# A helical minibinder against a Rhodobacterales H-type lectin domain

Target, an H-type lectin domain-containing protein from Rhodobacterales (possibly one domain of it): MLLDRDQTAELPSPVGPSVRPNHNTIREPAPPNGTGRPSGQTVLQLPAGMILASGEQELFNHVNPNDFMWTGHGARSVSRMIVFQRPFRDKPDVTYGLSSFDCSKAQNLRYRVDVGRTGQQGFRITLHIWGDTKIARCTIRWQAIGVG

Starting binder, 94 residues: NKIEKILEKMKETIKAFIPIFKELAEFYAEKISEVEKEKKKAKKKGKKKKEIDDINQQLNSLVQQYIDDAESILMTLLSRLWSLEEELKEAEKQ

In silico complex, binder last:
Amino acid sequence: MLLDRDQTAELPSPVGPSVRPNHNTIREPAPPNGTGRPSGQTVLQLPAGMILASGEQELFNHVNPNDFMWTGHGARSVSRMIVFQRPFRDKPDVTYGLSSFDCSKAQNLRYRVDVGRTGQQGFRITLHIWGDTKIARCTIRWQAIGVG
Amino acid sequence: NKIEKILEKMKETIKAFIPIFKELAEFYAEKISEVEKEKKKAKKKGKKKKEIDDINQQLNSLVQQYIDDAESILMTLLSRLWSLEEELKEAEKQ
Repeated sequence: MLLDRDQTAELPSPVGPSVRPNHNTIREPAPPNGTGRPSGQTVLQLPAGMILASGEQELFNHVNPNDFMWTGHGARSVSRMIVFQRPFRDKPDVTYGLSSFDCSKAQNLRYRVDVGRTGQQGFRITLHIWGDTKIARCTIRWQAIGVG
Repeated sequence: NKIEKILEKMKETIKAFIPIFKELAEFYAEKISEVEKEKKKAKKKGKKKKEIDDINQQLNSLVQQYIDDAESILMTLLSRLWSLEEELKEAEKQ
């Protein structure tokens, strides 16, 4: 039996450190006053013409009574299309990790993440849940590597 | 010359986003159609009001997901165009 780590996962459990970065980073593009980096993505040049791109994406923040990932049931999903700040010359490899994940302690955790439609311009990521699973928040951090 | 190349890159950038917006619209149109069909089946089976309300919540959320994705994609397009605009300003100083 896994230890019960979900005592703070109850709706509406406050989580101190997530208040700042997710709120500011995801919603507000930077102004274009000469730097031109409003997307919140990082692009790193690598040897041999390769590029490593990365970013963070809130998939959803469903903490209210109308928010179906938190209050619904059955098969449910949320998708986001992520478009690269700099397109790749060829289809890159995309990886991801969960950087924020807030679920109810009262239900079994059932989820699947799919990365699809990866191309030069971006990819789609989808979180699927089913049954009585309830997830209030999900943020992913992604990386893409390929020819730039 | 440099100015003409930058303007061509701007045009190519805008053109590259047209199919991206089209794919987004088609994806959510298909998802909404699927959920509307489930709503019709649920009504024919006499499902309870709560179950119909859950389906309506899913429909509303699909519309919001579309809007959120469209906004994010538009911001990325603007970011690429802003970067090209800065290149253009620098080229015009010559």

The site centered on the target's strand from V78 to V83, with R124 alongside and loops and a short helix around it. Two binder helices lay across this surface. All structures and binding outcomes described here were computed, not measured.

## The central strand and its surroundings

The first candidate was E23N+D54E. Binder E23 rested on target M81 and formed a salt bridge with R117, while binder D54 grazed target H73. The predicted grip loosened sharply, and no reliable pose emerged. Losing the salt bridge may have contributed, but the mutations were not tested separately.

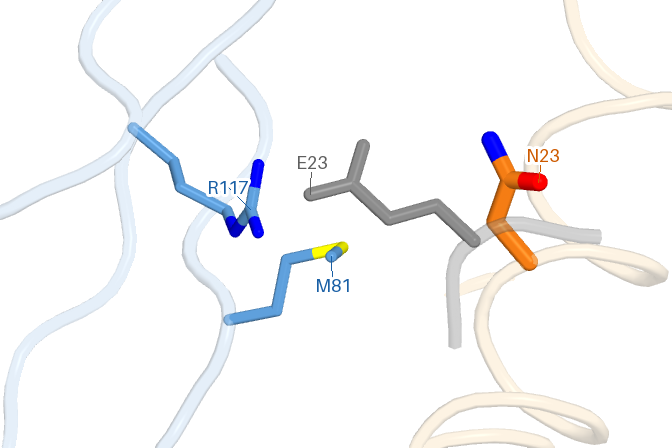
E23N laid onto the earlier pose near target M81 and R117, with the old side chain gray, the new one orange and target residues blue. Only one of the repeated predictions is pictured each time, with dashes for its possible hydrogen bonds; the text counts only contacts that most of the models share.

In D69I+R80L, binder D69 had formed salt bridges with target R80 and R124 and a hydrogen bond to the M81 backbone. The binder's own R80 had hydrogen-bonded to target Q121 and the F84 and Q85 backbone, and leaned on P87. Predicted binding showed a large loss against the best design so far, with no dependable pose. Neither hydrocarbon side chain could make those polar bonds, a likely cause.

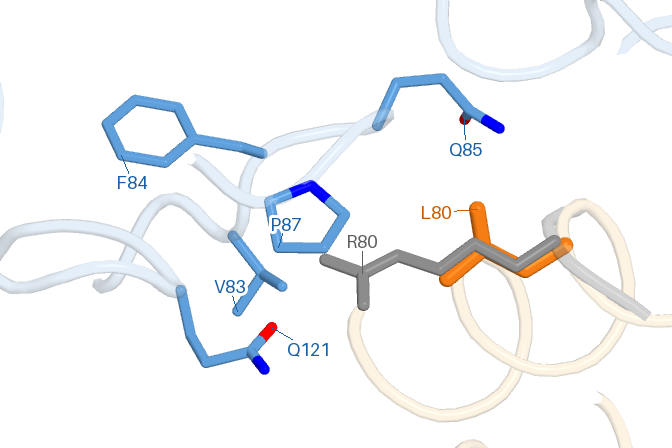
R80L laid onto the earlier pose near target F84, Q85, P87 and Q121.

S61M+S83P changed binder S61, which sat against target F68, and S83, which brushed target R37. Modelled affinity stood far below that of the best design so far, and the placement was uncertain. Proline could have disrupted the helix, or methionine could have crowded F68.

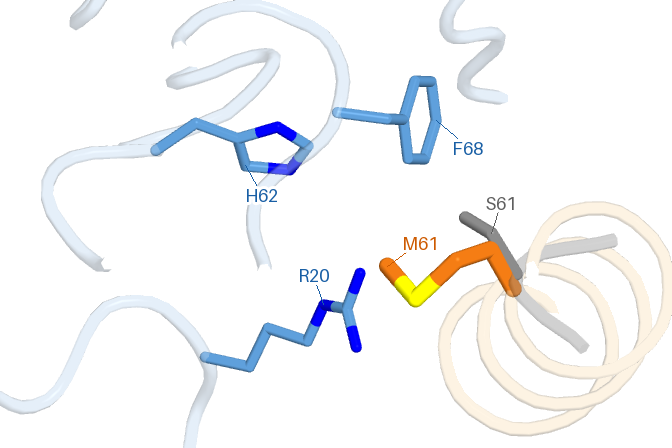
S61M with target R20, H62 and F68.

Binder S72, only lightly in contact with target R80, was changed by S72D. This was predicted to reduce affinity greatly and left no trustworthy pose. Despite the nearby arginine, a charge next to binder D69 may have been hard to accommodate.

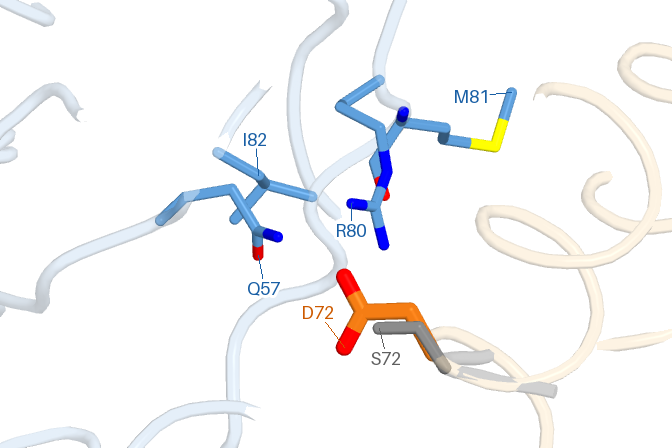
S72D laid onto the earlier pose near target Q57, R80, M81 and I82.

F27M+D54Q replaced the binder ring lying on target S79 and R124, along with the aspartate near target H73. Predicted affinity was severely compromised, and the complex was poorly defined. Flexible methionine may have been a poor substitute for a flat ring, though its effect was not isolated.

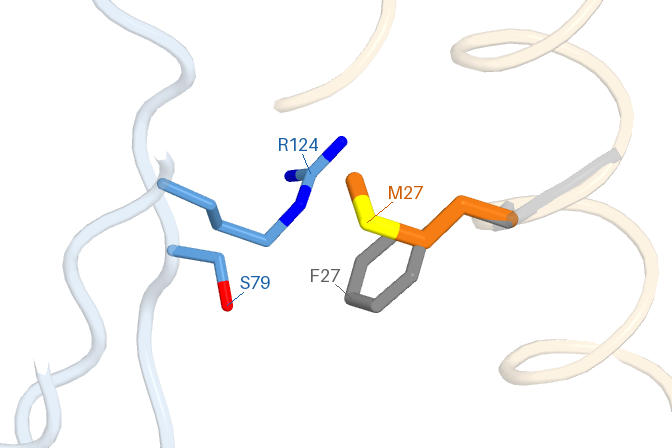
F27M laid onto the earlier pose near target S79 and R124.

M75L+R80Q altered binder M75, which had no lasting target contact, and binder R80, with its bonds to target F84, Q85 and Q121. The modelled grip became much looser, without a convincing pose. The shorter, neutral glutamine was the likelier cause, although M75L could have affected the fold.

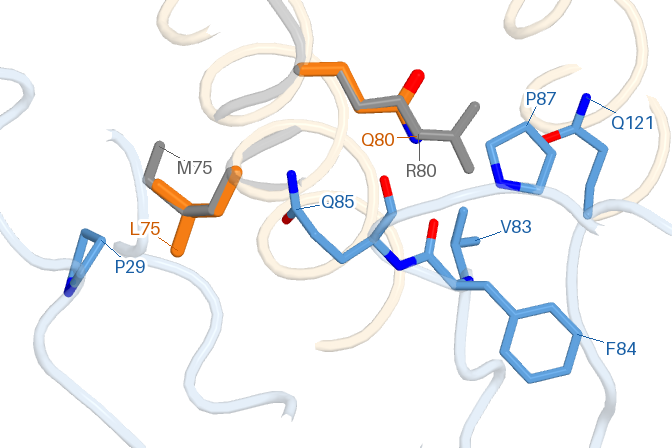
M75L+R80Q laid onto the earlier pose near target P29, F84, Q85 and Q121.

F27I changed only the binder phenylalanine against target S79 and R124. The computed result was a large loss in binding, with no credible placement. Hydrophobicity alone seemed insufficient, perhaps because an aromatic face suits an arginine better than a branched chain does.

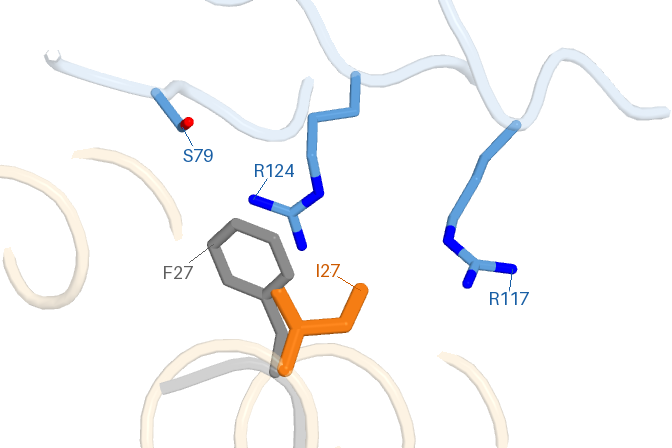
F27I laid onto the earlier pose near target S79, R117 and R124.

E23V+D69L replaced the binder acids paired with target R117 (E23) and target R80 and R124 (D69). Expected affinity fell far below that of the best design so far, and the pose was unresolved. The arginines were probably left without partners, though neither mutation could be blamed alone.

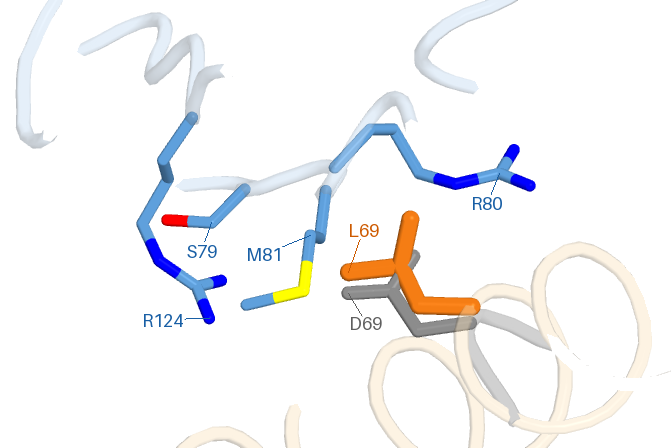
D69L laid onto the earlier pose near target R80, M81 and R124.

## The M81–V83 patch and neighboring loops

In K50D+T76S, binder K50 had skimmed target H73 and T76 had nestled against target V83. Incorporating the pair reduced predicted affinity. D50 made no persistent contact, while S76 still touched V83. The binder shifted, losing the contacts of I20 with target V83, E23 with target M81, and R80 with the target's Q85 backbone. Either the charge reversal or the missing methyl group could have unsettled it.

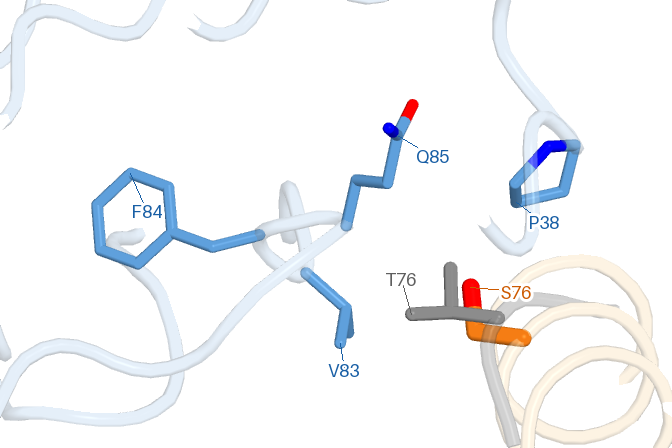
T76S with target P38, V83, F84 and Q85.

L24H changed a binder leucine at the fringe of target M81 and R124. Computed affinity was badly compromised, and no clear pose formed. Such slight contacts did not explain the loss, although a polar ring might have disturbed packing between the binder's helices.

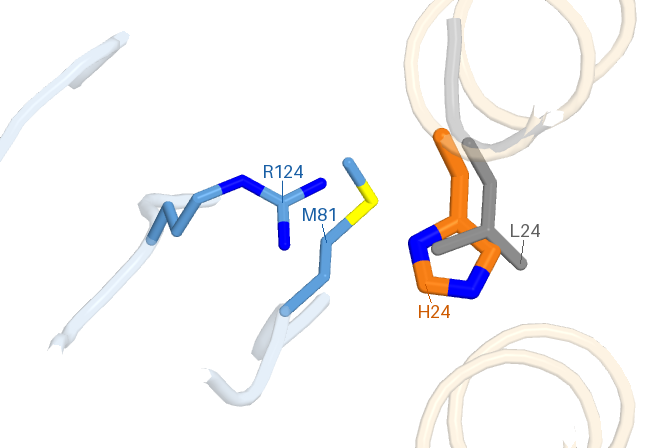
L24H laid onto the earlier pose near target M81 and R124.

Binder S79, changed by S79D, had lain against target P38 and hydrogen-bonded to Q85. The predicted grip weakened greatly, leaving the placement in doubt. A carboxylate may have been too large or too costly to bury beside this loop.

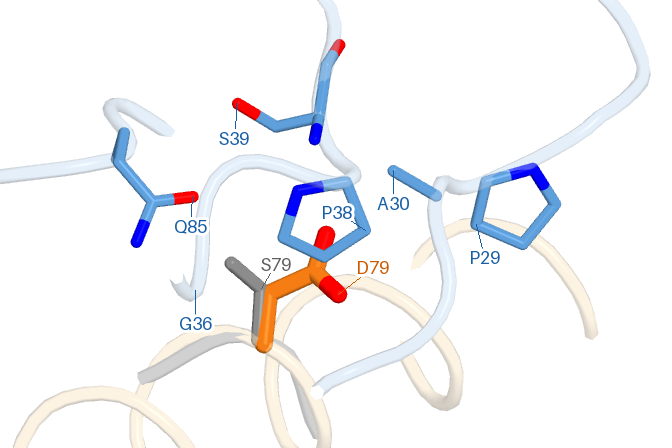
S79D laid onto the earlier pose near target P38, S39 and Q85.

F27E+R80L removed the binder ring on target S79 and R124 and the binder arginine bonded to target F84, Q85 and Q121. Modelled binding suffered a large loss, with no reliable pose. Any attraction between glutamate and R124 apparently could not offset what was removed.

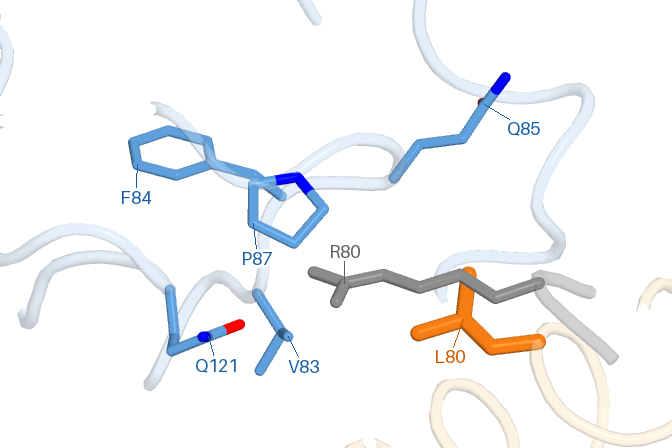
R80L with target V83, F84, Q85, P87 and Q121.

R80N tested that binder arginine, and its bonds to the target's F84–Q85 backbone and Q121, alone. Predicted affinity stood far below that of the best design so far, and the pose was uncertain. Asparagine can donate hydrogen bonds but probably lacked the reach.

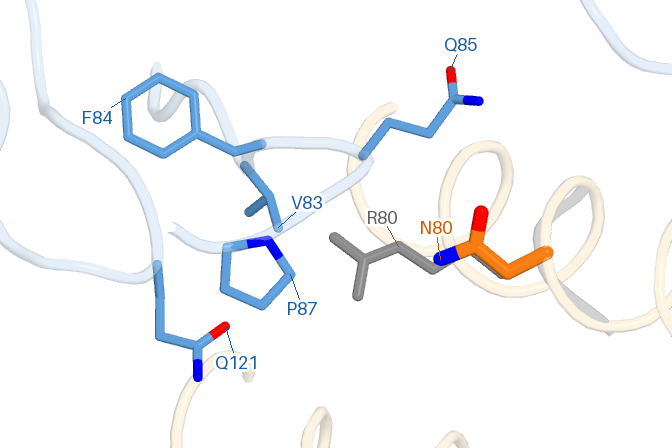
R80N with target V83, F84, Q85, P87 and Q121.

Q58R+R80K changed binder Q58, which grazed target A75, and the same arginine beside target Q85. The pair was expected to cut affinity sharply and gave no dependable pose. Lysine kept the charge but perhaps could not reproduce arginine's spread of hydrogen bonds. R58 may also have contributed.

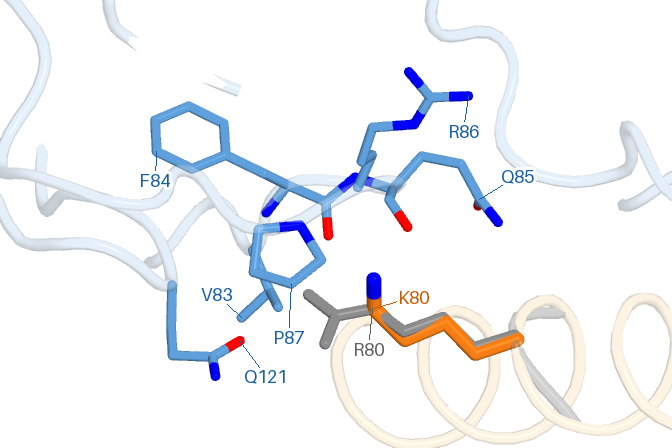
R80K laid onto the earlier pose near target F84, Q85, R86 and Q121.

## The surface around F68 and H73

D54W replaced the binder aspartate that only brushed target H73. Predicted affinity improved, and this candidate displaced the starting sequence as the best design so far. The pose shifted, and W54 lay against target F68, G72 and R76. The large ring probably reached surface that aspartate had left uncovered.

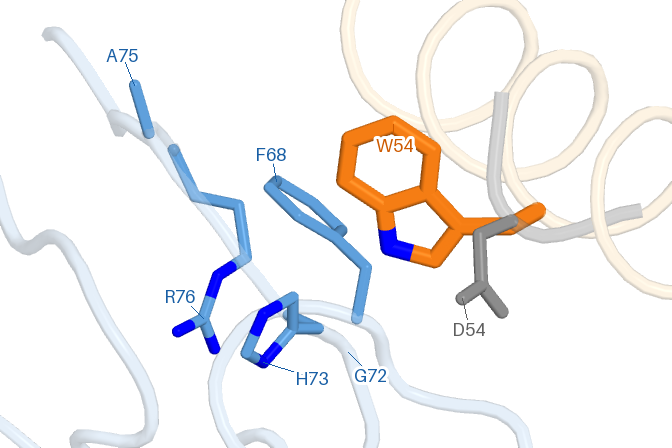
D54W with target F68, G72, H73, A75 and R76.

Q58E, added to D54W, changed the binder glutamine at the edge of target A75. The modelled grip tightened, and the mutation was kept. The pose moved again, bringing E58 against target F68. Binder Y28 gained a hydrogen bond to target R124 and binder Q57 one to target T71, while W54 left target R76. No salt bridge appeared for E58, so the benefit may have come from the reseating.

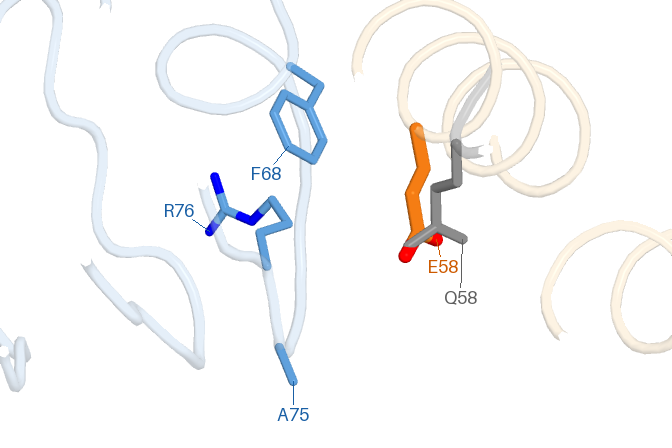
Q58E with target F68, A75 and R76.

W54N+Q57M was made on D54W+Q58E, where binder W54 rested on target G72 and H73, and binder Q57 touched target F68 and bonded to T71. Predicted binding showed a gain over the best design so far, and both mutations were kept. N54 lay against target H73 and hydrogen-bonded to its backbone, while M57 spread across target N66, F68 and T71. Binder K50 also settled against H73, and E51 hydrogen-bonded to it. The smaller residue 54 may have admitted these neighbors while methionine supplied packing, but their shares were not separated.

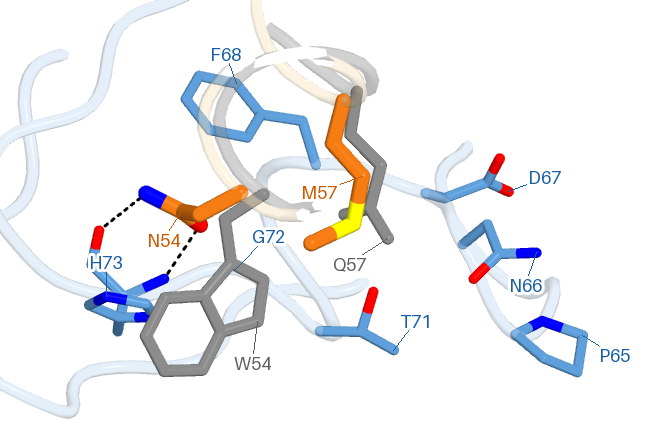
W54N+Q57M with target N66, F68, T71, G72 and H73.

## The whole interface

The best design overall carried D54N+Q57M+Q58E. Its predicted binding was far better than the starting design's, and its interface was modelled with confidence.

Its sequence: NKIEKILEKMKETIKAFIPIFKELAEFYAEKISEVEKEKKKAKKKGKKKKEIDNINMELNSLVQQYIDDAESILMTLLSRLWSLEEELKEAEKQ

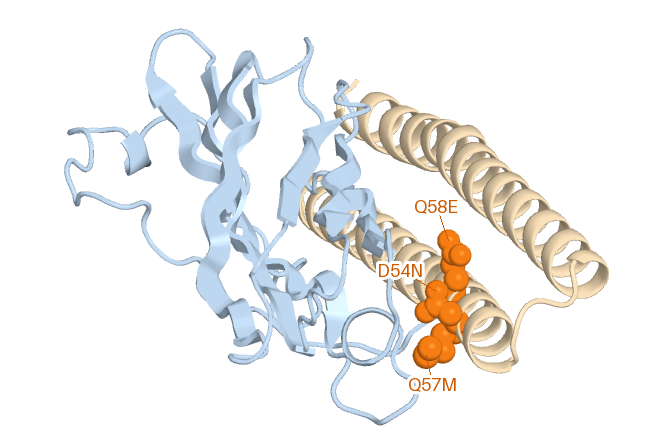
The final complex, with the target pale blue, the binder pale orange and side chains that differ from the start as orange spheres.

## What the predictions favored

At the center, the predictions favored keeping aromatic binder F27 against target R117 and R124, and long, hydrogen-bonding binder R80 at target F84, Q85 and Q121. Acidic E23 and D69 paired with target arginines, though neither was mutated alone. Binder Y28 and Q65 bonded to the target's S79 backbone, while F17, I20, I73 and T76 covered target V83 with nonpolar surface. Binder W82 lay on the target's T35–R37 loop.

The predicted gains all came around target F68 and H73. The favored combination was a neutral hydrogen-bonding residue at binder position 54, flexible nonpolar methionine at 57 and glutamate at 58. Tryptophan at 54 also beat aspartate, so more than one chemistry could serve there.

The predictions argued against aspartate at binder positions 72 and 79, histidine at 24, and replacing F27 or R80. Less certainly, since they came in pairs, they also disfavored removing the acids at 23 and 69 or putting proline at 83.